Q: The target is archaeal ribonuclease P protein component 1: MKMSASNILFHELIGLNITIVESSDKSLNGLTGEIIDETKQTIRVKFEQGVKVVPKANVTLKVDLPDGQSVNIYGKKIMYRPEDRIRRMNYRR

The starting minibinder is: NSKLSEEDKKVVEEVKEKFRRLLEEVKKETEGESDDVLIKEALKVFREQYRERKEEYPNNPLLSKRANAVLHEELHEFFSENLQ

A model of the two together, with the target as the first chain:
Amino acid sequence: MKMSASNILFHELIGLNITIVESSDKSLNGLTGEIIDETKQTIRVKFEQGVKVVPKANVTLKVDLPDGQSVNIYGKKIMYRPEDRIRRMNYRR
Amino acid sequence: NSKLSEEDKKVVEEVKEKFRRLLEEVKKETEGESDDVLIKEALKVFREQYRERKEEYPNNPLLSKRANAVLHEELHEFFSENLQ
């Protein structure tokens, strides 16, 4: 199964570029950066101006896929540790 | 899309091959363990390779981007083949 909009919620996010499309912290809106670490409730993102810890609960992310597509993700949908999120994917094919 | 040089294409293939071998070692080392253990060990290897690659190509962003893409694609395929 190839990485796609339908399964990105269940994939490793470290190394992907993202844009903050909406956040309760408006200073984050529009910033683009690379995810360099992840916990259950947060992502650590390297933006041009520096590294910030971004709470997942309060953001909508545009995630750039390796194939050049982008997907919008509500951060509330990924409030899992990475290993727990990946295990939740149904890989039956 | 920008083209990689033939030399850089070889580097990307080497990155892919090395990561595949490391993931096969993870599979062997975690035989009989839960999916949680397999996932944790595979992610550890992925993150080590990702960080190593980030520092290796500071002046070649196209190569760095392509190498990172290959790591993500191989990891996804590995999970597709080995998780329930």

All structures and changes in binding here are computed, not measured.

What does the binder mutation Glu73Ile do?

A: It is predicted to bind better. On binder helix 3, Glu73 only grazes the target's Pro66, whereas isoleucine rests against it. A nonpolar side chain probably suits the proline ring better than a charged one. This variant becomes the parent sequence.

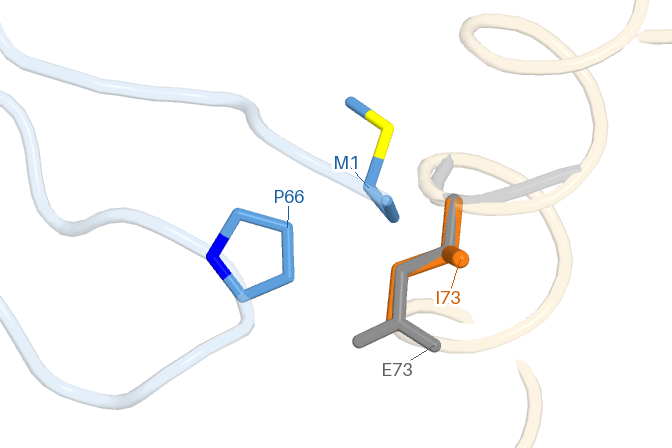
Glu73Ile beside the target's Met1 and Pro66, with the old side chain gray, the new one orange and target residues blue. Throughout, dashed lines are the polar contacts of just the one model drawn; a bond that most other predictions lack is treated as absent in the text.

Q: What about Arg47Phe + Glu77Asp?

A: This variant ranks far lower, with no reliable bound structure. In the parent, Arg47 on helix 2 forms a salt bridge with the target's Glu12 and lies against Ile14, while Glu77 merely brushes the target's Met1. Phenylalanine cannot form that bridge, making it the likelier cause.

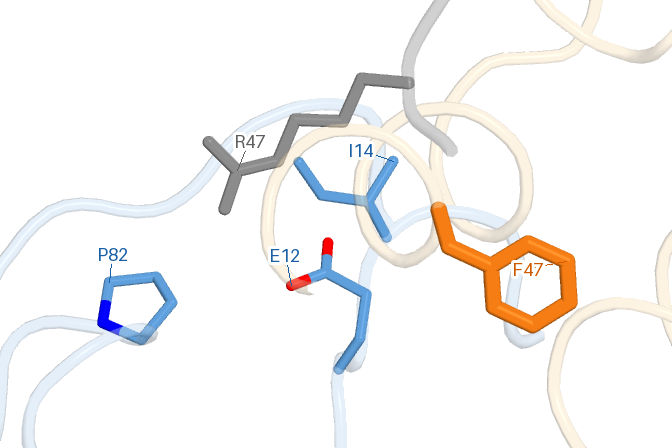
Arg47Phe, overlaid on the parent's pose, near the target's Glu12, Ile14 and Pro82.

Q: And Arg47Lys + Glu77Tyr + Phe79Tyr?

A: It underperforms badly in silico and cannot be placed dependably. Lysine keeps the charge but has less reach than arginine, and tyrosine adds a hydroxyl where Phe79 meets the target's Ile86 and Tyr91. Either could matter, as could the bulkier residue at 77.

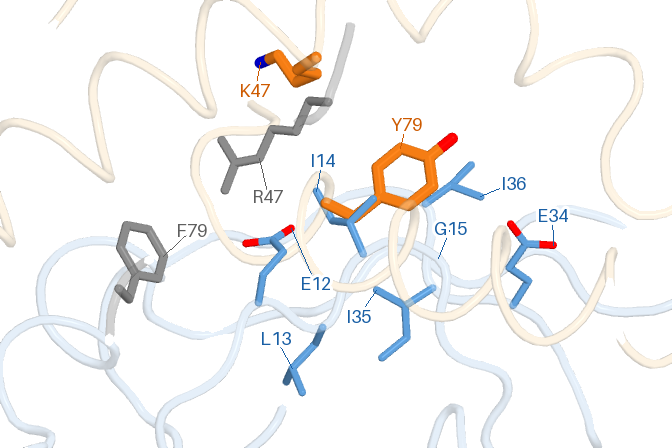
Phe79Tyr and Arg47Lys, overlaid on the parent's pose, with target residues including Glu12, Ile14 and Glu34.

Q: How does Phe46Tyr + Leu75Phe fare?

A: Predicted binding is far worse. Both positions keep touching the target's Glu12; Tyr46 adds a hydrogen bond to Ile14's backbone, and Phe75 reaches Ile86. However, the binder's His72 loses its own bond to that backbone, and Ile73 leaves Pro66. The larger side chains may displace helix 3.

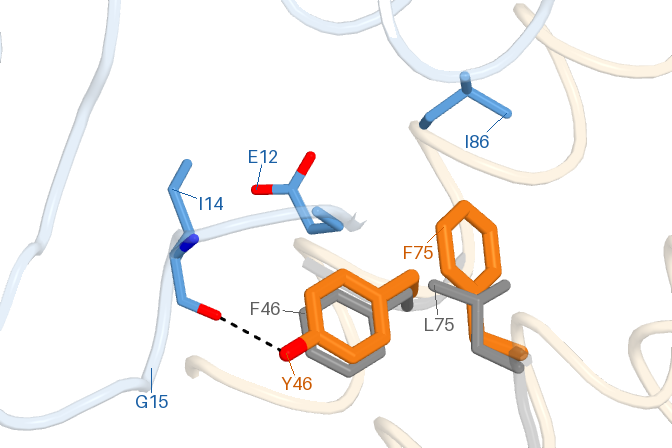
Phe46Tyr and Leu75Phe with the target's Glu12, Ile14, Gly15 and Ile86.

Q: What happens with Arg47Met + Tyr50Glu?

A: The ranking drops steeply, and no trustworthy complex emerges. Methionine cannot pair with the target's Glu12. The parent's Tyr50 covers Ile14 and Gly15 and hydrogen-bonds to Glu34, which a glutamate would probably repel. The two effects cannot be separated.

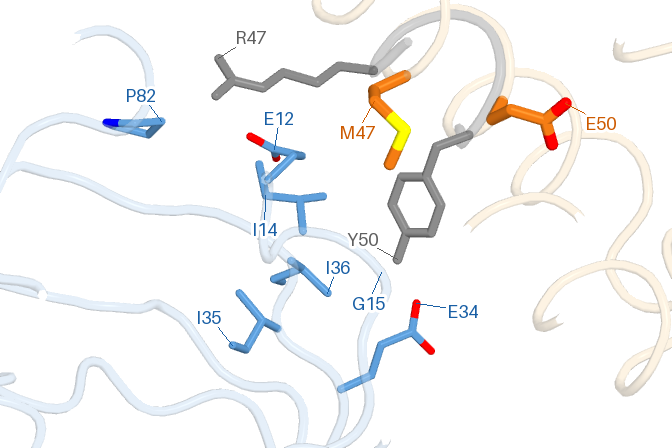
Tyr50Glu and Arg47Met, overlaid on the parent's pose, near the target's Glu12, Ile14 and Glu34.

Q: What about Asn68Arg?

A: It is predicted to bind more weakly. Asn68, on helix 3, lightly touches the target's Gly15, and arginine only skims Glu34. The binder's Tyr50 gains a hydrogen bond to Gly15's backbone but loses its packing with Ile14 and Glu34, apparently a poor trade.

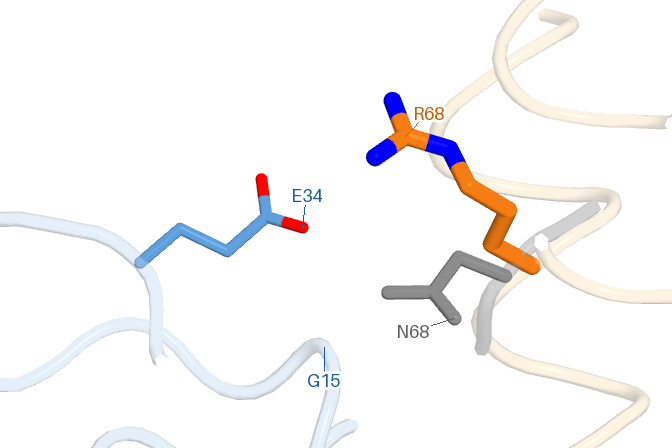
Asn68Arg with the target's Gly15 and Glu34.

Q: And Arg47Glu + Glu77Asp?

A: This pair ranks much lower, again without a credible bound structure. A negative charge replaces the partner of the target's Glu12, so repulsion is plausible. Every Arg47 replacement so far fares badly, though always alongside other mutations.

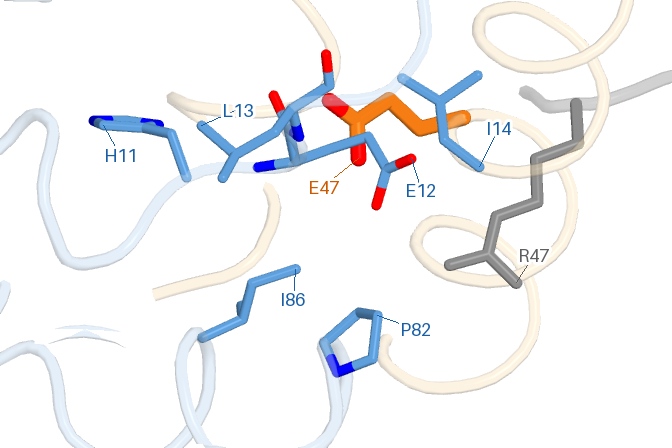
Arg47Glu, overlaid on the parent's pose, with target residues including Glu12, Ile14 and Pro82.

Q: What does Ile39Trp do?

A: It underperforms in silico. Ile39, on helix 2, nestles against Glu83, Ile86 and Arg87 of a target helix. Tryptophan loses Glu83, and the binder's Leu75 shifts from Glu12 to His11, suggesting that the large ring alters how the binder sits.

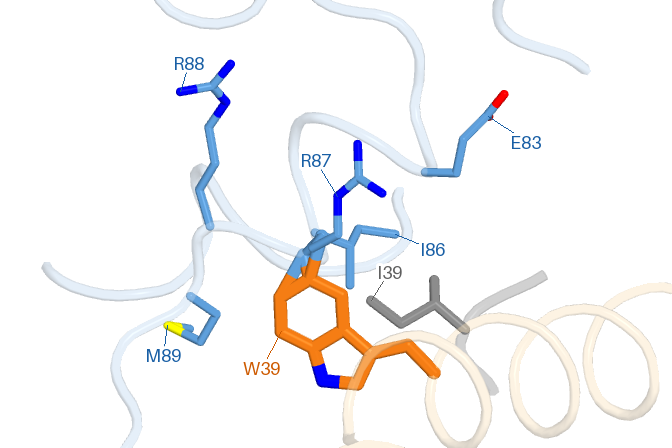
Ile39Trp with target residues including Glu83, Ile86 and Arg87.

Q: How about Asn68Lys?

A: Binding is predicted to be worse. Lysine forms a salt bridge with the target's Glu34, but the binder's Lys54 ends up near the target's like-charged Lys46, and His72 loses its packing with Glu12. As with arginine, a long, positive side chain here seems to unsettle its neighbors.

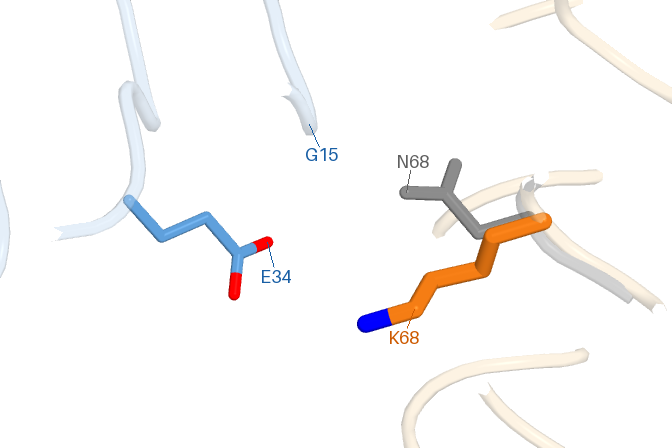
Asn68Lys with the target's Gly15 and Glu34.

Q: What comes of Lys16Arg + Glu77Ser?

A: It ranks about level with the parent, which stays. Position 16, on helix 1, has no lasting target contact with either residue, and serine gives up only a faint touch on the target's Met1. Glu77 therefore looks dispensable.

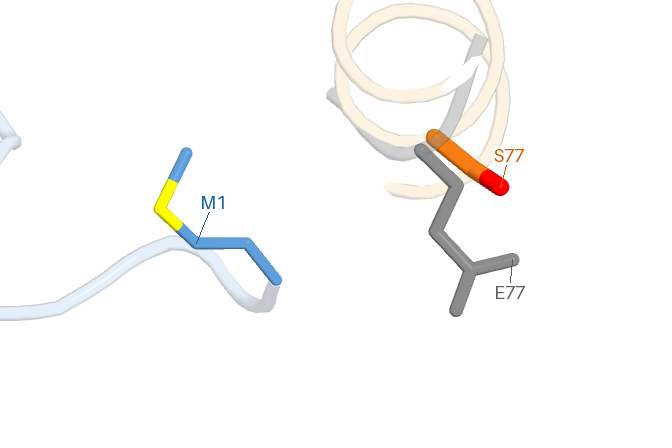
Glu77Ser near the target's Met1.

Q: And Phe79Ser?

A: It is predicted to bind far more weakly. The phenylalanine ring on helix 3 lies against the target's Ile86 and Tyr91, whereas serine scarcely reaches Ile86 and Met89. The loss of hydrophobic packing is the likely reason.

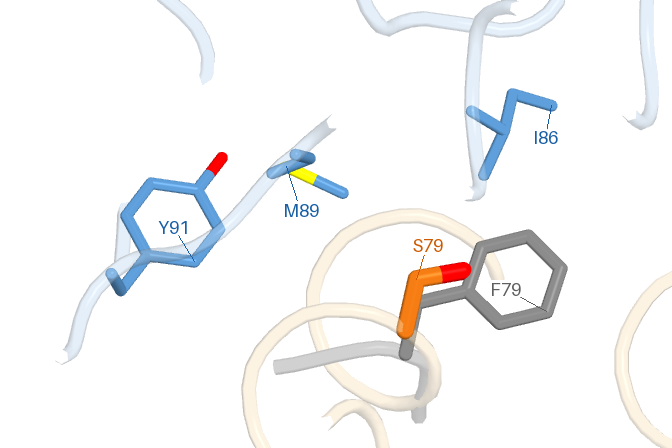
Phe79Ser with the target's Ile86, Met89 and Tyr91.

Q: What about Phe79Glu?

A: This also ranks far lower. Glutamate is long enough to meet the target's Ile86, but it loses Tyr91 and brings a charge to a hydrophobic patch. Length evidently does not substitute for the ring.

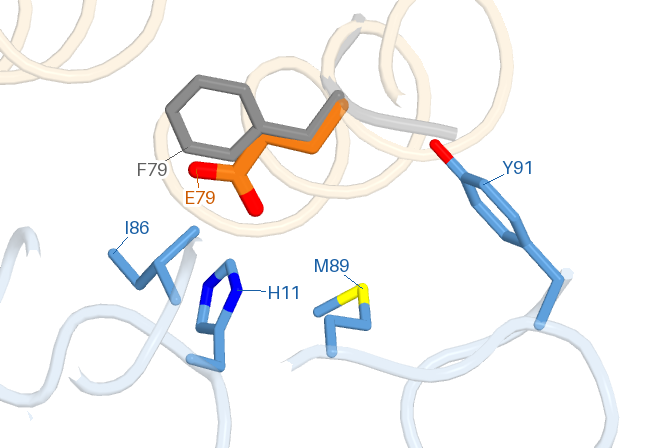
Phe79Glu with the target's His11, Ile86, Met89 and Tyr91.

Q: How does Lys40Arg + His76Phe do?

A: It outperforms the parent in silico and replaces it. Phe76 keeps the histidine's contacts with the target's Lys2, Met3 and His11 and adds Met1 and Asn7, while the binder's Leu75 gains His11. Lys40 leans on the target's Glu83, and Arg40 sits near the like-charged Arg81. Broader packing by Phe76 is the more plausible benefit, though neither mutation appears alone.

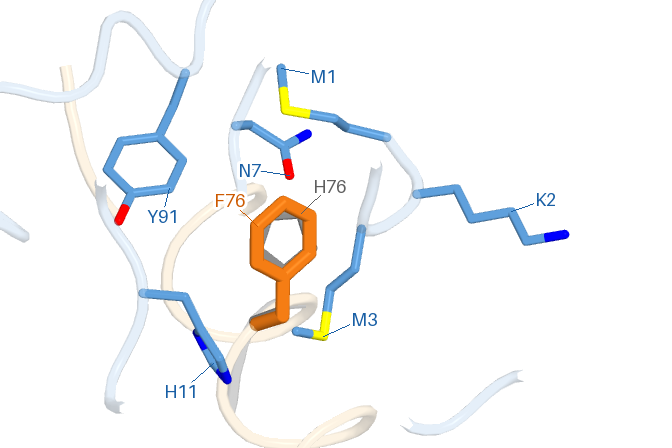
His76Phe with target residues including Met1, Lys2, Met3, Asn7 and His11.

Q: And Glu52Lys + Glu55Lys + Ala67Ile?

A: This variant is predicted to bind more tightly and becomes the parent sequence. None of these positions steadily touches the target, before or after, so direct contacts do not explain it. Elsewhere, the binder's Leu43 gains Pro82, Phe46 gains Ile14 and Asn68 hydrogen-bonds to Gly15's backbone, while His72 loses Pro66. Altered charge or helix packing may be responsible.

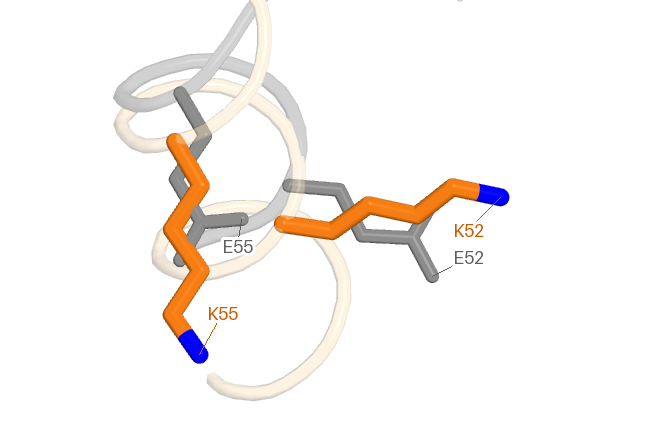
Glu52Lys and Glu55Lys, with no target residue close enough to be drawn.

Q: What about Arg51Ala + Leu75Phe + Leu83Ile?

A: It ranks lower. Alanine removes Arg51's salt bridge with the target's Asp37. Phe75 and Ile83 keep their predecessors' partners, His11 and Glu12 for the first and Tyr91 for the second, but the binder's Phe46 loses Ile14. The missing bridge or crowding at 75 could be the cause.

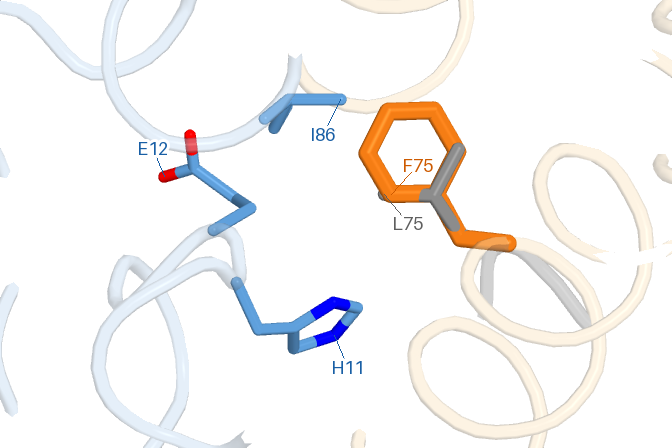
Leu75Phe with the target's His11, Glu12 and Ile86.

Q: And Lys54Ala + Ser80Pro?

A: Predicted binding is much weaker. Alanine abolishes Lys54's salt bridge with the target's Glu34. Proline loses Ser80's slight contacts with Met1 and Tyr91 and may distort helix 3 beside Phe79. Either could contribute.

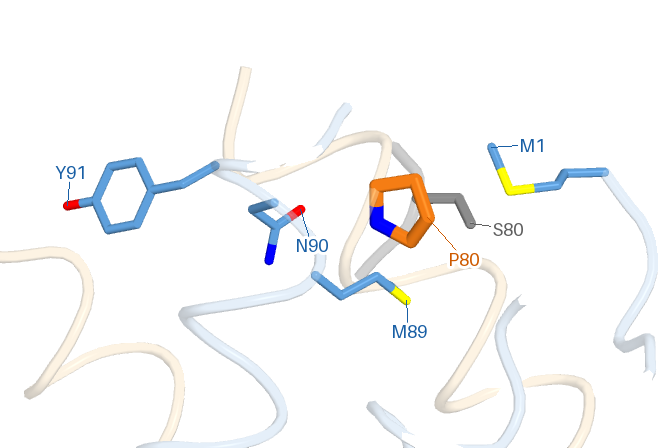
Ser80Pro with the target's Met1, Met89, Asn90 and Tyr91.

Q: Which design is best overall?

A: The one carrying Lys40Arg + Glu52Lys + Glu55Lys + Ala67Ile + Glu73Ile + His76Phe. It ranks far above the start, with a confidently predicted interface: NSKLSEEDKKVVEEVKEKFRRLLEEVKKETEGESDDVLIREALKVFREQYRKRKKEYPNNPLLSKRINAVLHIELFEFFSENLQ

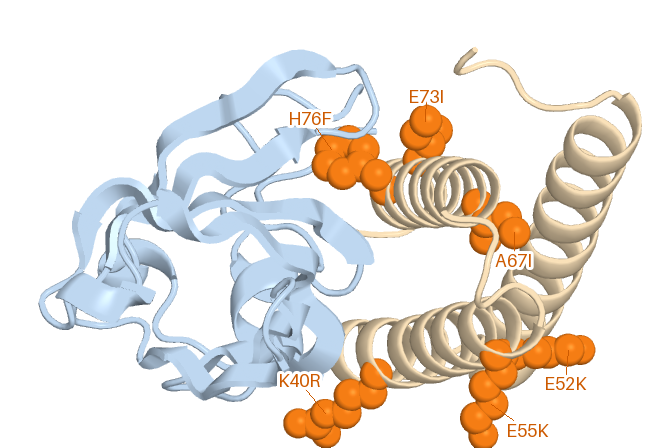
The final complex, with the target pale blue, the binder pale orange and the changed side chains as orange spheres.

Q: What does this target want from a binder?

A: The predictions favor charge pairing along helix 2: Arg47, Arg51 and Lys54 facing the target's Glu12, Asp37 and Glu34, and Asp36 facing Arg87. Beside these, aliphatic Ile39 and Leu43 cover the target helix around Ile86, and aromatic Phe46 and Tyr50 cover Ile14. On helix 3, they favor Asn68 and His72 for hydrogen bonds to the target's backbone, and nonpolar side chains elsewhere: Ile73 at Pro66, Phe76 at the target's N-terminus, and Phe79 at Ile86 and Tyr91.

They disfavor small or charged residues at binder position 79, long positive ones at 68 and tryptophan at 39. Judging only from combined mutations, they also disfavor replacing Arg47, Tyr50, Arg51 or Lys54, enlarging Phe46 or Leu75, and putting proline at 80.